# Minibinder variants against a carboxymuconolactone decarboxylase-like protein

The target was a carboxymuconolactone decarboxylase-like domain-containing protein from Bacteria candidate phyla.

Target sequence: MAAVMRLGLDEIGVTELMAVTEHSRALATAAAGLLLESLDGERSLVSPVTPPVDDPGVKKLLDEIAVAVPPSMGRAEIPLLWRVLARNPHYLASTWRKEQVVMRAAAFSERDKRRTALGVSMAMRARYMIEYHTAILRAAGDGDDDLLEILGVVDHYTTLNTLSEGMQIESDIKPPA

Starting binder: SLEEKIREFVREELRKALERGENPAEAFSMAFNAAYDEFEDEIGDDYDLLYKVEQIILEVIKELQS

All structures and outcomes here were computed, with each edit's effect inferred from a predicted interface rather than measured.

## 1. Y51N

Y51N came out behind its parent (the best design so far, here the starting binder) in the prediction. Tyr51, on the binder's third helix, had packed against the target's Val101 and Arg104. The variant had no reliable pose, so its contacts were unknown, but the smaller, polar asparagine may have covered that patch less well in this background. The edit was dropped.

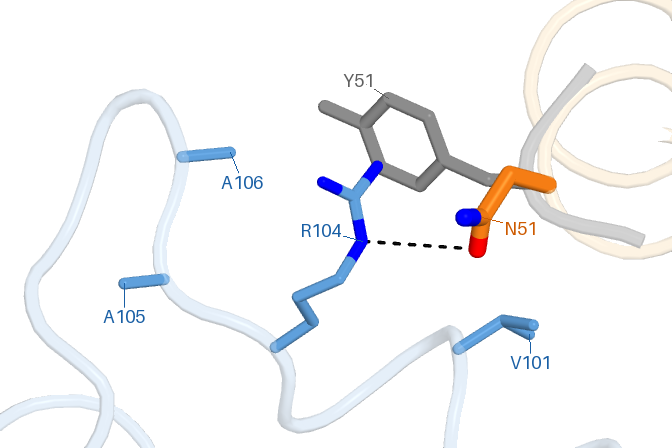
Y51N beside target Val101, Arg104, Ala105 and Ala106, with the old side chain gray, the new one orange and target residues blue. These views use one predicted model apiece and draw its polar contacts as dashes; the discussion ignores those that don't recur across predictions.

## 2. N33M

N33M was predicted to be neutral. Asn33, on helix 2, had only grazed the target's Lys98, whereas methionine lay against the target's Tyr91 and Ser94. The added nonpolar packing brought no apparent advantage, and the parent was kept.

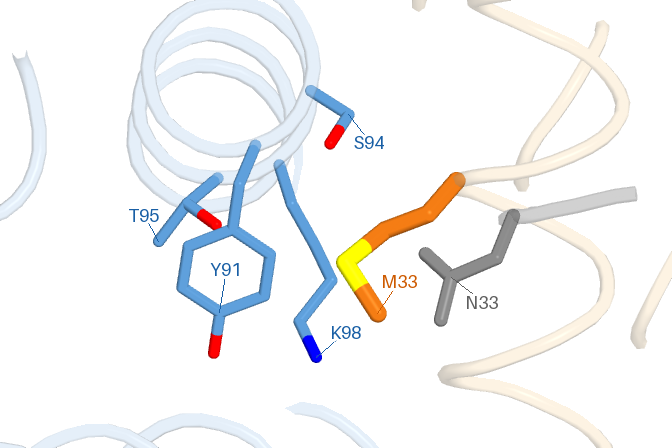
N33M with target Tyr91, Ser94, Thr95 and Lys98.

## 3. A25W/S29W

A25W/S29W was a much poorer predicted binder and was discarded. On helix 2 of the parent, Ala25 rested on the target's Met18 and Ser29 hydrogen-bonded to its Lys98. The variant could not be placed with confidence. Tryptophans probably crowded a face where small residues had let the helix lie close, though neither edit was tested alone.

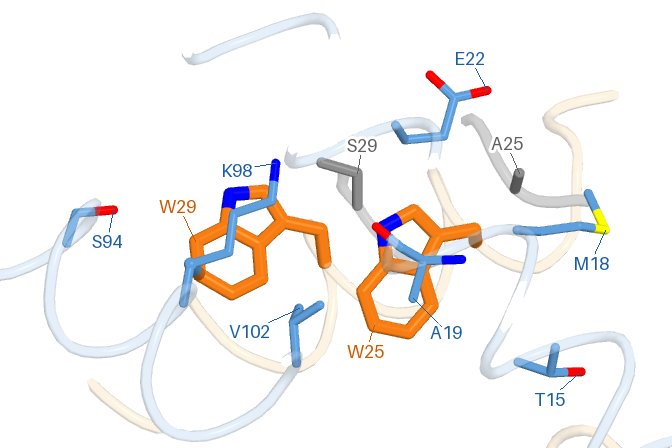
A25W/S29W near target Met18, Ala19, Glu22 and Lys98.

## 4. F32Q/Y36S

F32Q/Y36S gave a large predicted loss. Both rings projected from helix 2: Phe32 packed against the target's Lys98 and Val101, while Tyr36 lay across His90, Ala93, Ser94 and Arg97 and hydrogen-bonded to that arginine. No dependable pose emerged, plausibly because the polar replacements removed much of the interface's central packing. The parent stayed.

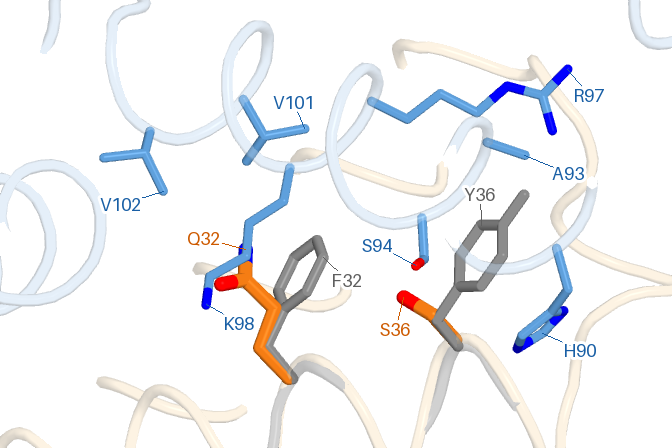
F32Q/Y36S laid onto the parent's pose, near target His90, Ser94, Arg97, Lys98 and Val101.

## 5. N33D/L58K

N33D/L58K came out far ahead in the prediction and became the parent. Asp33 turned a marginal contact with the target's Lys98 into a salt bridge. On helix 3, Leu58 had packed on the target's Thr15; Lys58 instead lay along Ile12 and Glu16 and formed a salt bridge with the glutamate.

Each new charge met an opposite one, a likely source of the gain, although their shares could not be separated. The gain came even though binder Tyr36 and Gly44 lost their hydrogen bonds to Arg97 and binder Glu54 ended up near the like-charged Glu16.

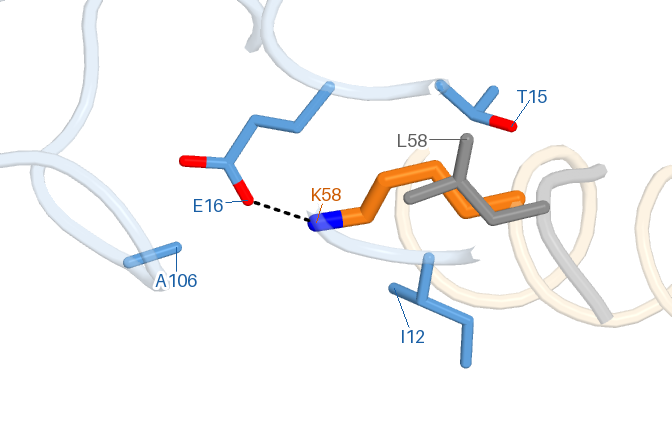
L58K with target Ile12, Thr15, Glu16 and Ala106.

## 6. F32L

F32L was predicted to be strongly deleterious and was not kept. In the parent, Phe32 packed against the target's Arg97, Lys98 and Val101; with leucine, the pose was uncertain. Since leucine is also hydrophobic, this single edit suggested that the site needed the size or flat face of the ring, which can lie along the aliphatic stems of arginine and lysine.

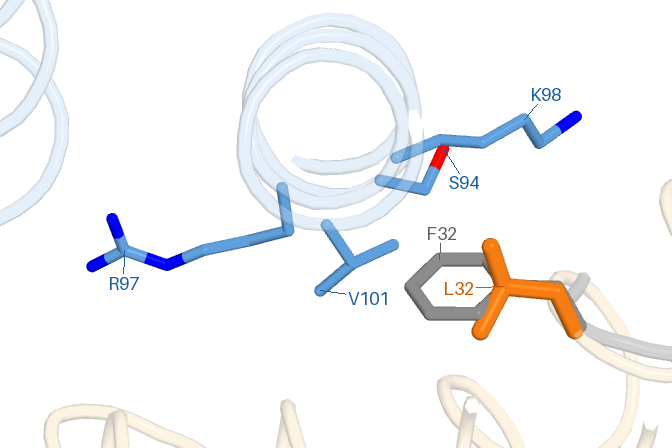
F32L laid onto the parent's pose, with target Ser94, Arg97, Lys98 and Val101.

## 7. F9H

F9H was a better predicted binder and was carried forward. Neither residue at this helix 1 position made a steady contact with the target. Elsewhere, binder Phe28 gained packing on the target's Val101, Glu26 settled against the like-charged target Glu22, and Pro24 left Met18. The edit may have shifted the binder's helices indirectly, but the contacts did not clearly explain the gain.

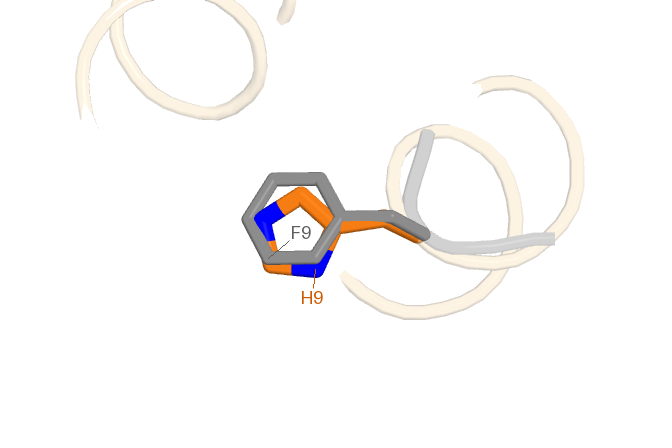
F9H with the old binder laid onto the new pose and no target residue close enough to draw.

## 8. Y51N/K62A

Y51N/K62A fell far behind in the prediction and was rejected. The binder adopted a different pose, in which Asn51 hydrogen-bonded to the target's Lys98 in place of the tyrosine's packing on Val101 and Arg104. Further along helix 3, Lys62 had brushed the target's Ile12, and alanine made no lasting contact. Trimming both side chains may have loosened this helix's hold on its original site.

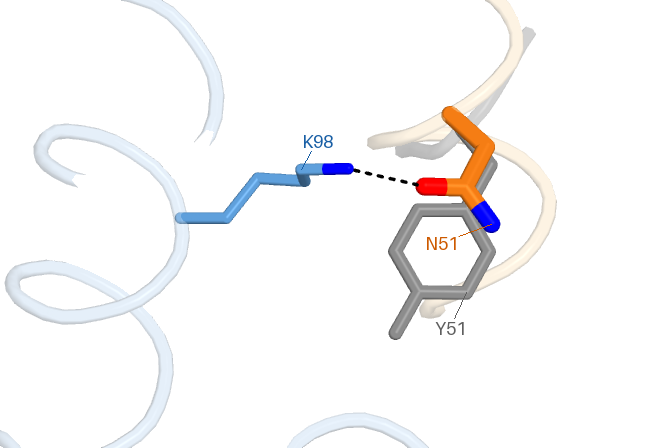
Y51N near target Lys98, with the old binder laid onto the new pose.

## 9. E40S/E54Y

E40S/E54Y was expected to reduce affinity sharply. Ser40, on helix 2, lost the glutamate's hydrogen bond to the target's His90. Tyr54, on helix 3, still packed on Val101 and removed the like-charge pairing with Glu16, but gave up a salt bridge to Arg104. Binder Phe28 also lost its packing on Val101 and Val102, and Phe32 on Arg97.

These losses apparently outweighed the restored hydrogen bonds from binder Tyr36 and Gly44 to Arg97. Both glutamates were retained.

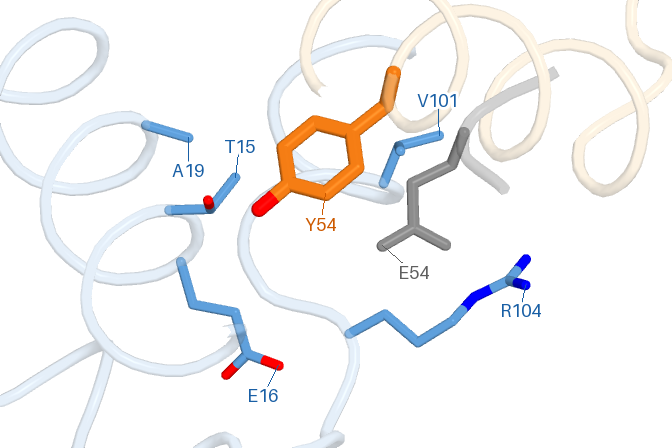
E54Y with target Thr15, Glu16, Ala19, Val101 and Arg104.

## 10. S29E/I61Y

S29E/I61Y produced a large predicted loss, leaving the parent in place. Ser29 had hydrogen-bonded to the target's Lys98, and Ile61, on helix 3, had packed on its Thr15. The variant had no trustworthy pose. Glutamate could in principle pair with Lys98, but it would also sit near the target's Glu22, and either larger side chain might have fitted poorly.

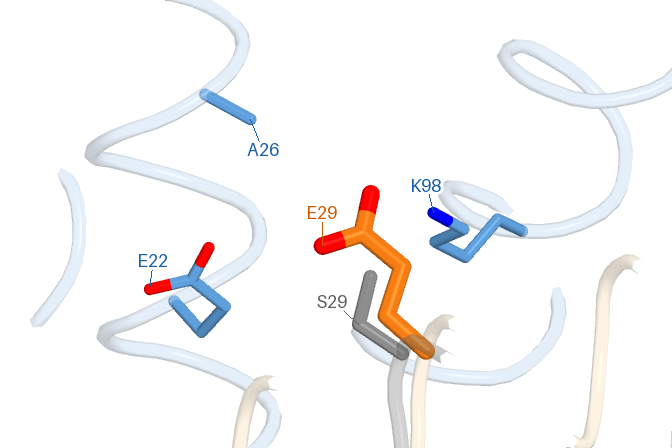
S29E laid onto the parent's pose, with target Glu22, Ala26 and Lys98.

## 11. L18R/I61V

L18R/I61V was a poorer predicted binder and was set aside. Binder position 18, on helix 1, had no steady target contact as leucine or arginine. Val61, a methylene shorter than isoleucine, only skimmed the target's Thr15, and binder Asp33 lost a hydrogen bond to Ser94. Thinner packing may have contributed, but an effect of Arg18 on the binder's own fold could not be excluded.

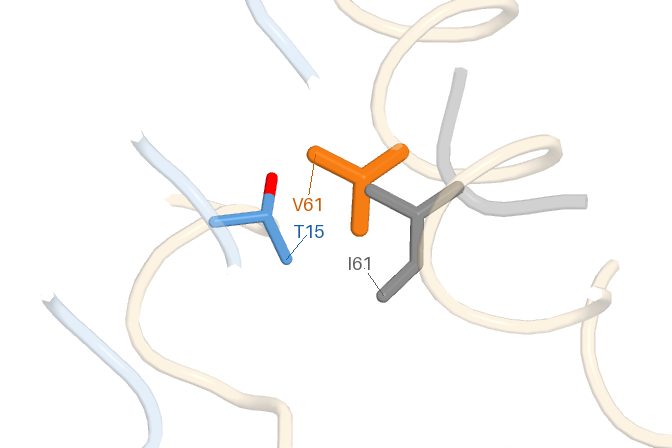
I61V beside target Thr15.

## 12. A25G/Y51N

A25G/Y51N came out ahead in the prediction and became the parent. Gly25 lightly touched the target's Met18 and Glu22, as alanine had, and now also Ala19. Nearby, binder Asn23 gained packing on Met18, and Pro24 on Thr15 and Met18. Asn51 kept contact with Arg104 but not Val101, from which binder Phe28 and Leu50 also withdrew.

Removing the methyl group may have let the start of helix 2 settle closer to the target. Y51N had appeared in losing variants before, so it was at least tolerated in this setting, but A25G was never tested alone and could not be given sole credit.

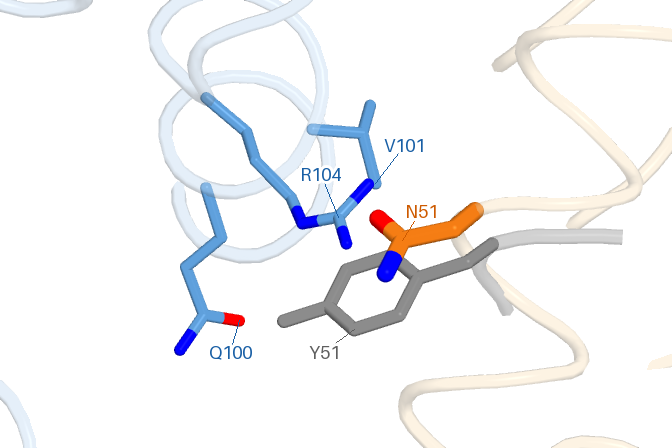
Y51N with target Gln100, Val101 and Arg104.

## 13. Y36F/G44V

Y36F/G44V was predicted to be beneficial, and both edits were kept. Phe36 packed on the target's Ala93, Ser94 and Arg97 just as tyrosine had, suggesting that the hydroxyl was dispensable. At the end of helix 2, Gly44 had made only slight contact with Arg97, whereas Val44 formed a backbone hydrogen bond to it. Binder Tyr47 regained packing on Arg97, while Ile61 left Thr15.

A better fit around Arg97 may explain the gain. Glycine had made the same backbone bond in some earlier designs, so any help from valine was probably indirect.

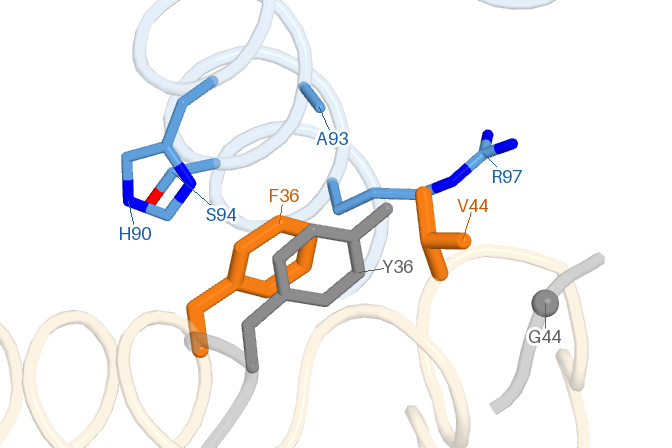
Y36F/G44V with target His90, Ala93, Ser94 and Arg97.

## 14. N23W/S29D

N23W/S29D was expected to reduce affinity and was not adopted. Asp29 replaced the serine's hydrogen bond to the target's Lys98 with a salt bridge and packing, and the backbone of binder residues 27 to 29 hydrogen-bonded to the target's Glu22. However, Trp23, in the loop before helix 2, lost the asparagine's contact with Met18, and Pro24 came away from Thr15 and Met18. The new polar contacts seemingly did not make up for that lost packing.

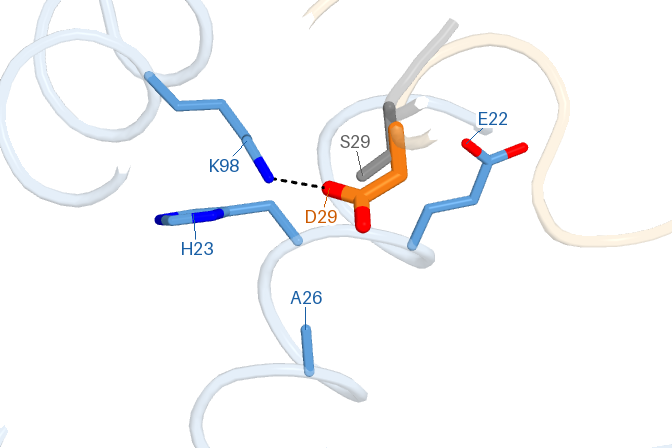
S29D with target Glu22, His23, Ala26 and Lys98.

## 15. G25T/E40K

G25T/E40K was a far poorer predicted binder, and the parent stood. Gly25 had sat close to the target's Met18, Ala19 and Glu22, and Glu40 had hydrogen-bonded to its His90. The prediction offered no reliable pose. The branched threonine may have been too bulky, and lysine could not accept a hydrogen bond as glutamate can; either edit might have been responsible.

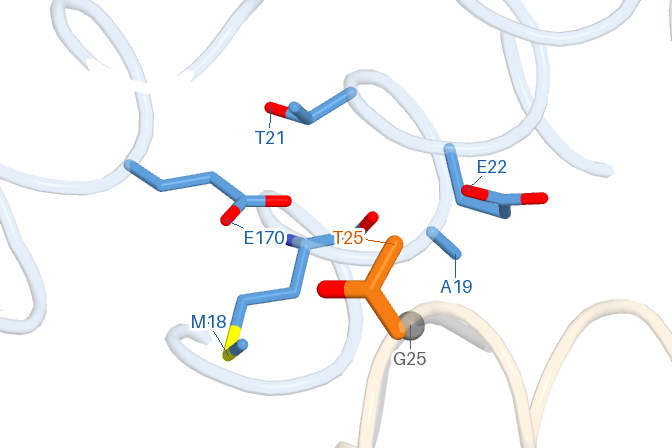
G25T laid onto the parent's pose, near target Met18, Ala19, Thr21 and Glu22.

## 16. Q55I

Q55I was predicted to be strongly deleterious and was discarded. Gln55, on helix 3, had made only a glancing contact with the target's Ile12. Isoleucine made no steady contact, and the binder moved to a different pose. The loss of so slight a contact did not explain so large an effect.

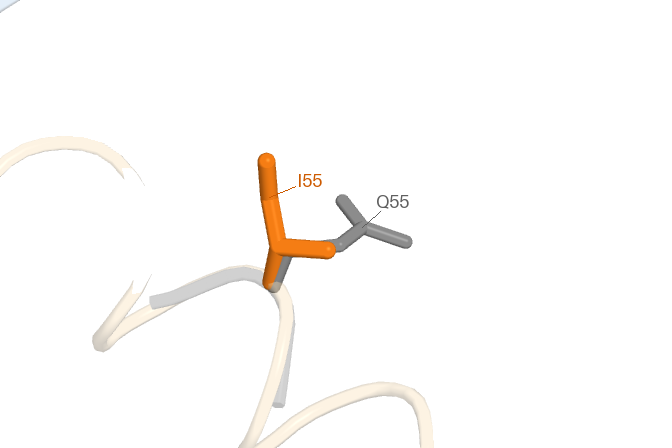
Q55I with the old binder laid onto the new pose and no target residue within drawing range.

## What the predictions favored

The best design was variant 13, which carried F9H/A25G/N33D/Y36F/G44V/Y51N/L58K. It came out far ahead of the starting binder in the prediction, with a confidently modelled interface.

Final binder: SLEEKIREHVREELRKALERGENPGEAFSMAFDAAFDEFEDEIVDDYDLLNKVEQIIKEVIKELQS

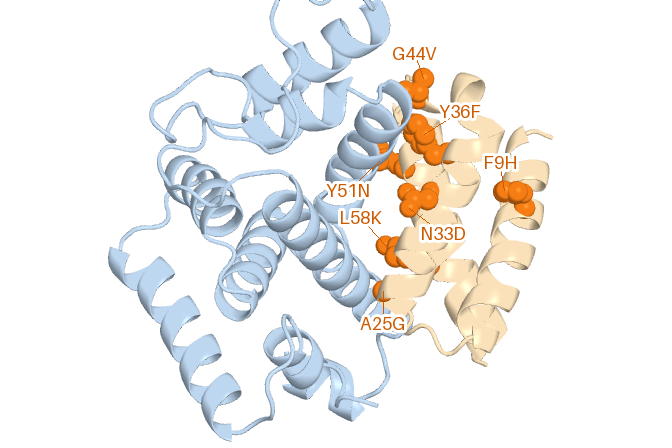
The final complex, with the target pale blue, the binder pale orange and side chains that differ from the start shown as orange spheres.

The predictions favored an aromatic face on binder helix 2: Phe28 against the target's Ala19 and Val102, Phe32 against Arg97, Lys98 and Val101, and Phe36 against Ala93, Ser94 and Arg97. The evidence was clearest at position 32, where even leucine was a large predicted loss. Binder Val44, Asp45, Tyr47 and Leu50 completed the contacts around Arg97.

Around this core, the favored designs matched the target's polar groups. Binder Asp33 paired with Lys98, Lys58 with Glu16, Glu54 with Arg104 and Asp45 with Lys60, while Asp37 and Glu40 hydrogen-bonded to His90. Small residues, Gly25 and Ser29, suited the start of helix 2, alongside Asn23 and Pro24 packed on the target's Met18.

The predictions disfavored variants that enlarged binder position 25 or 29, removed the ring at 32 or 36, or replaced Glu40, Glu54 or Ile61, though most of that evidence came from paired edits. Asn51 was favored only together with Gly25. Positions with little or no target contact also mattered, with histidine preferred to phenylalanine at 9 and glutamine to isoleucine at 55.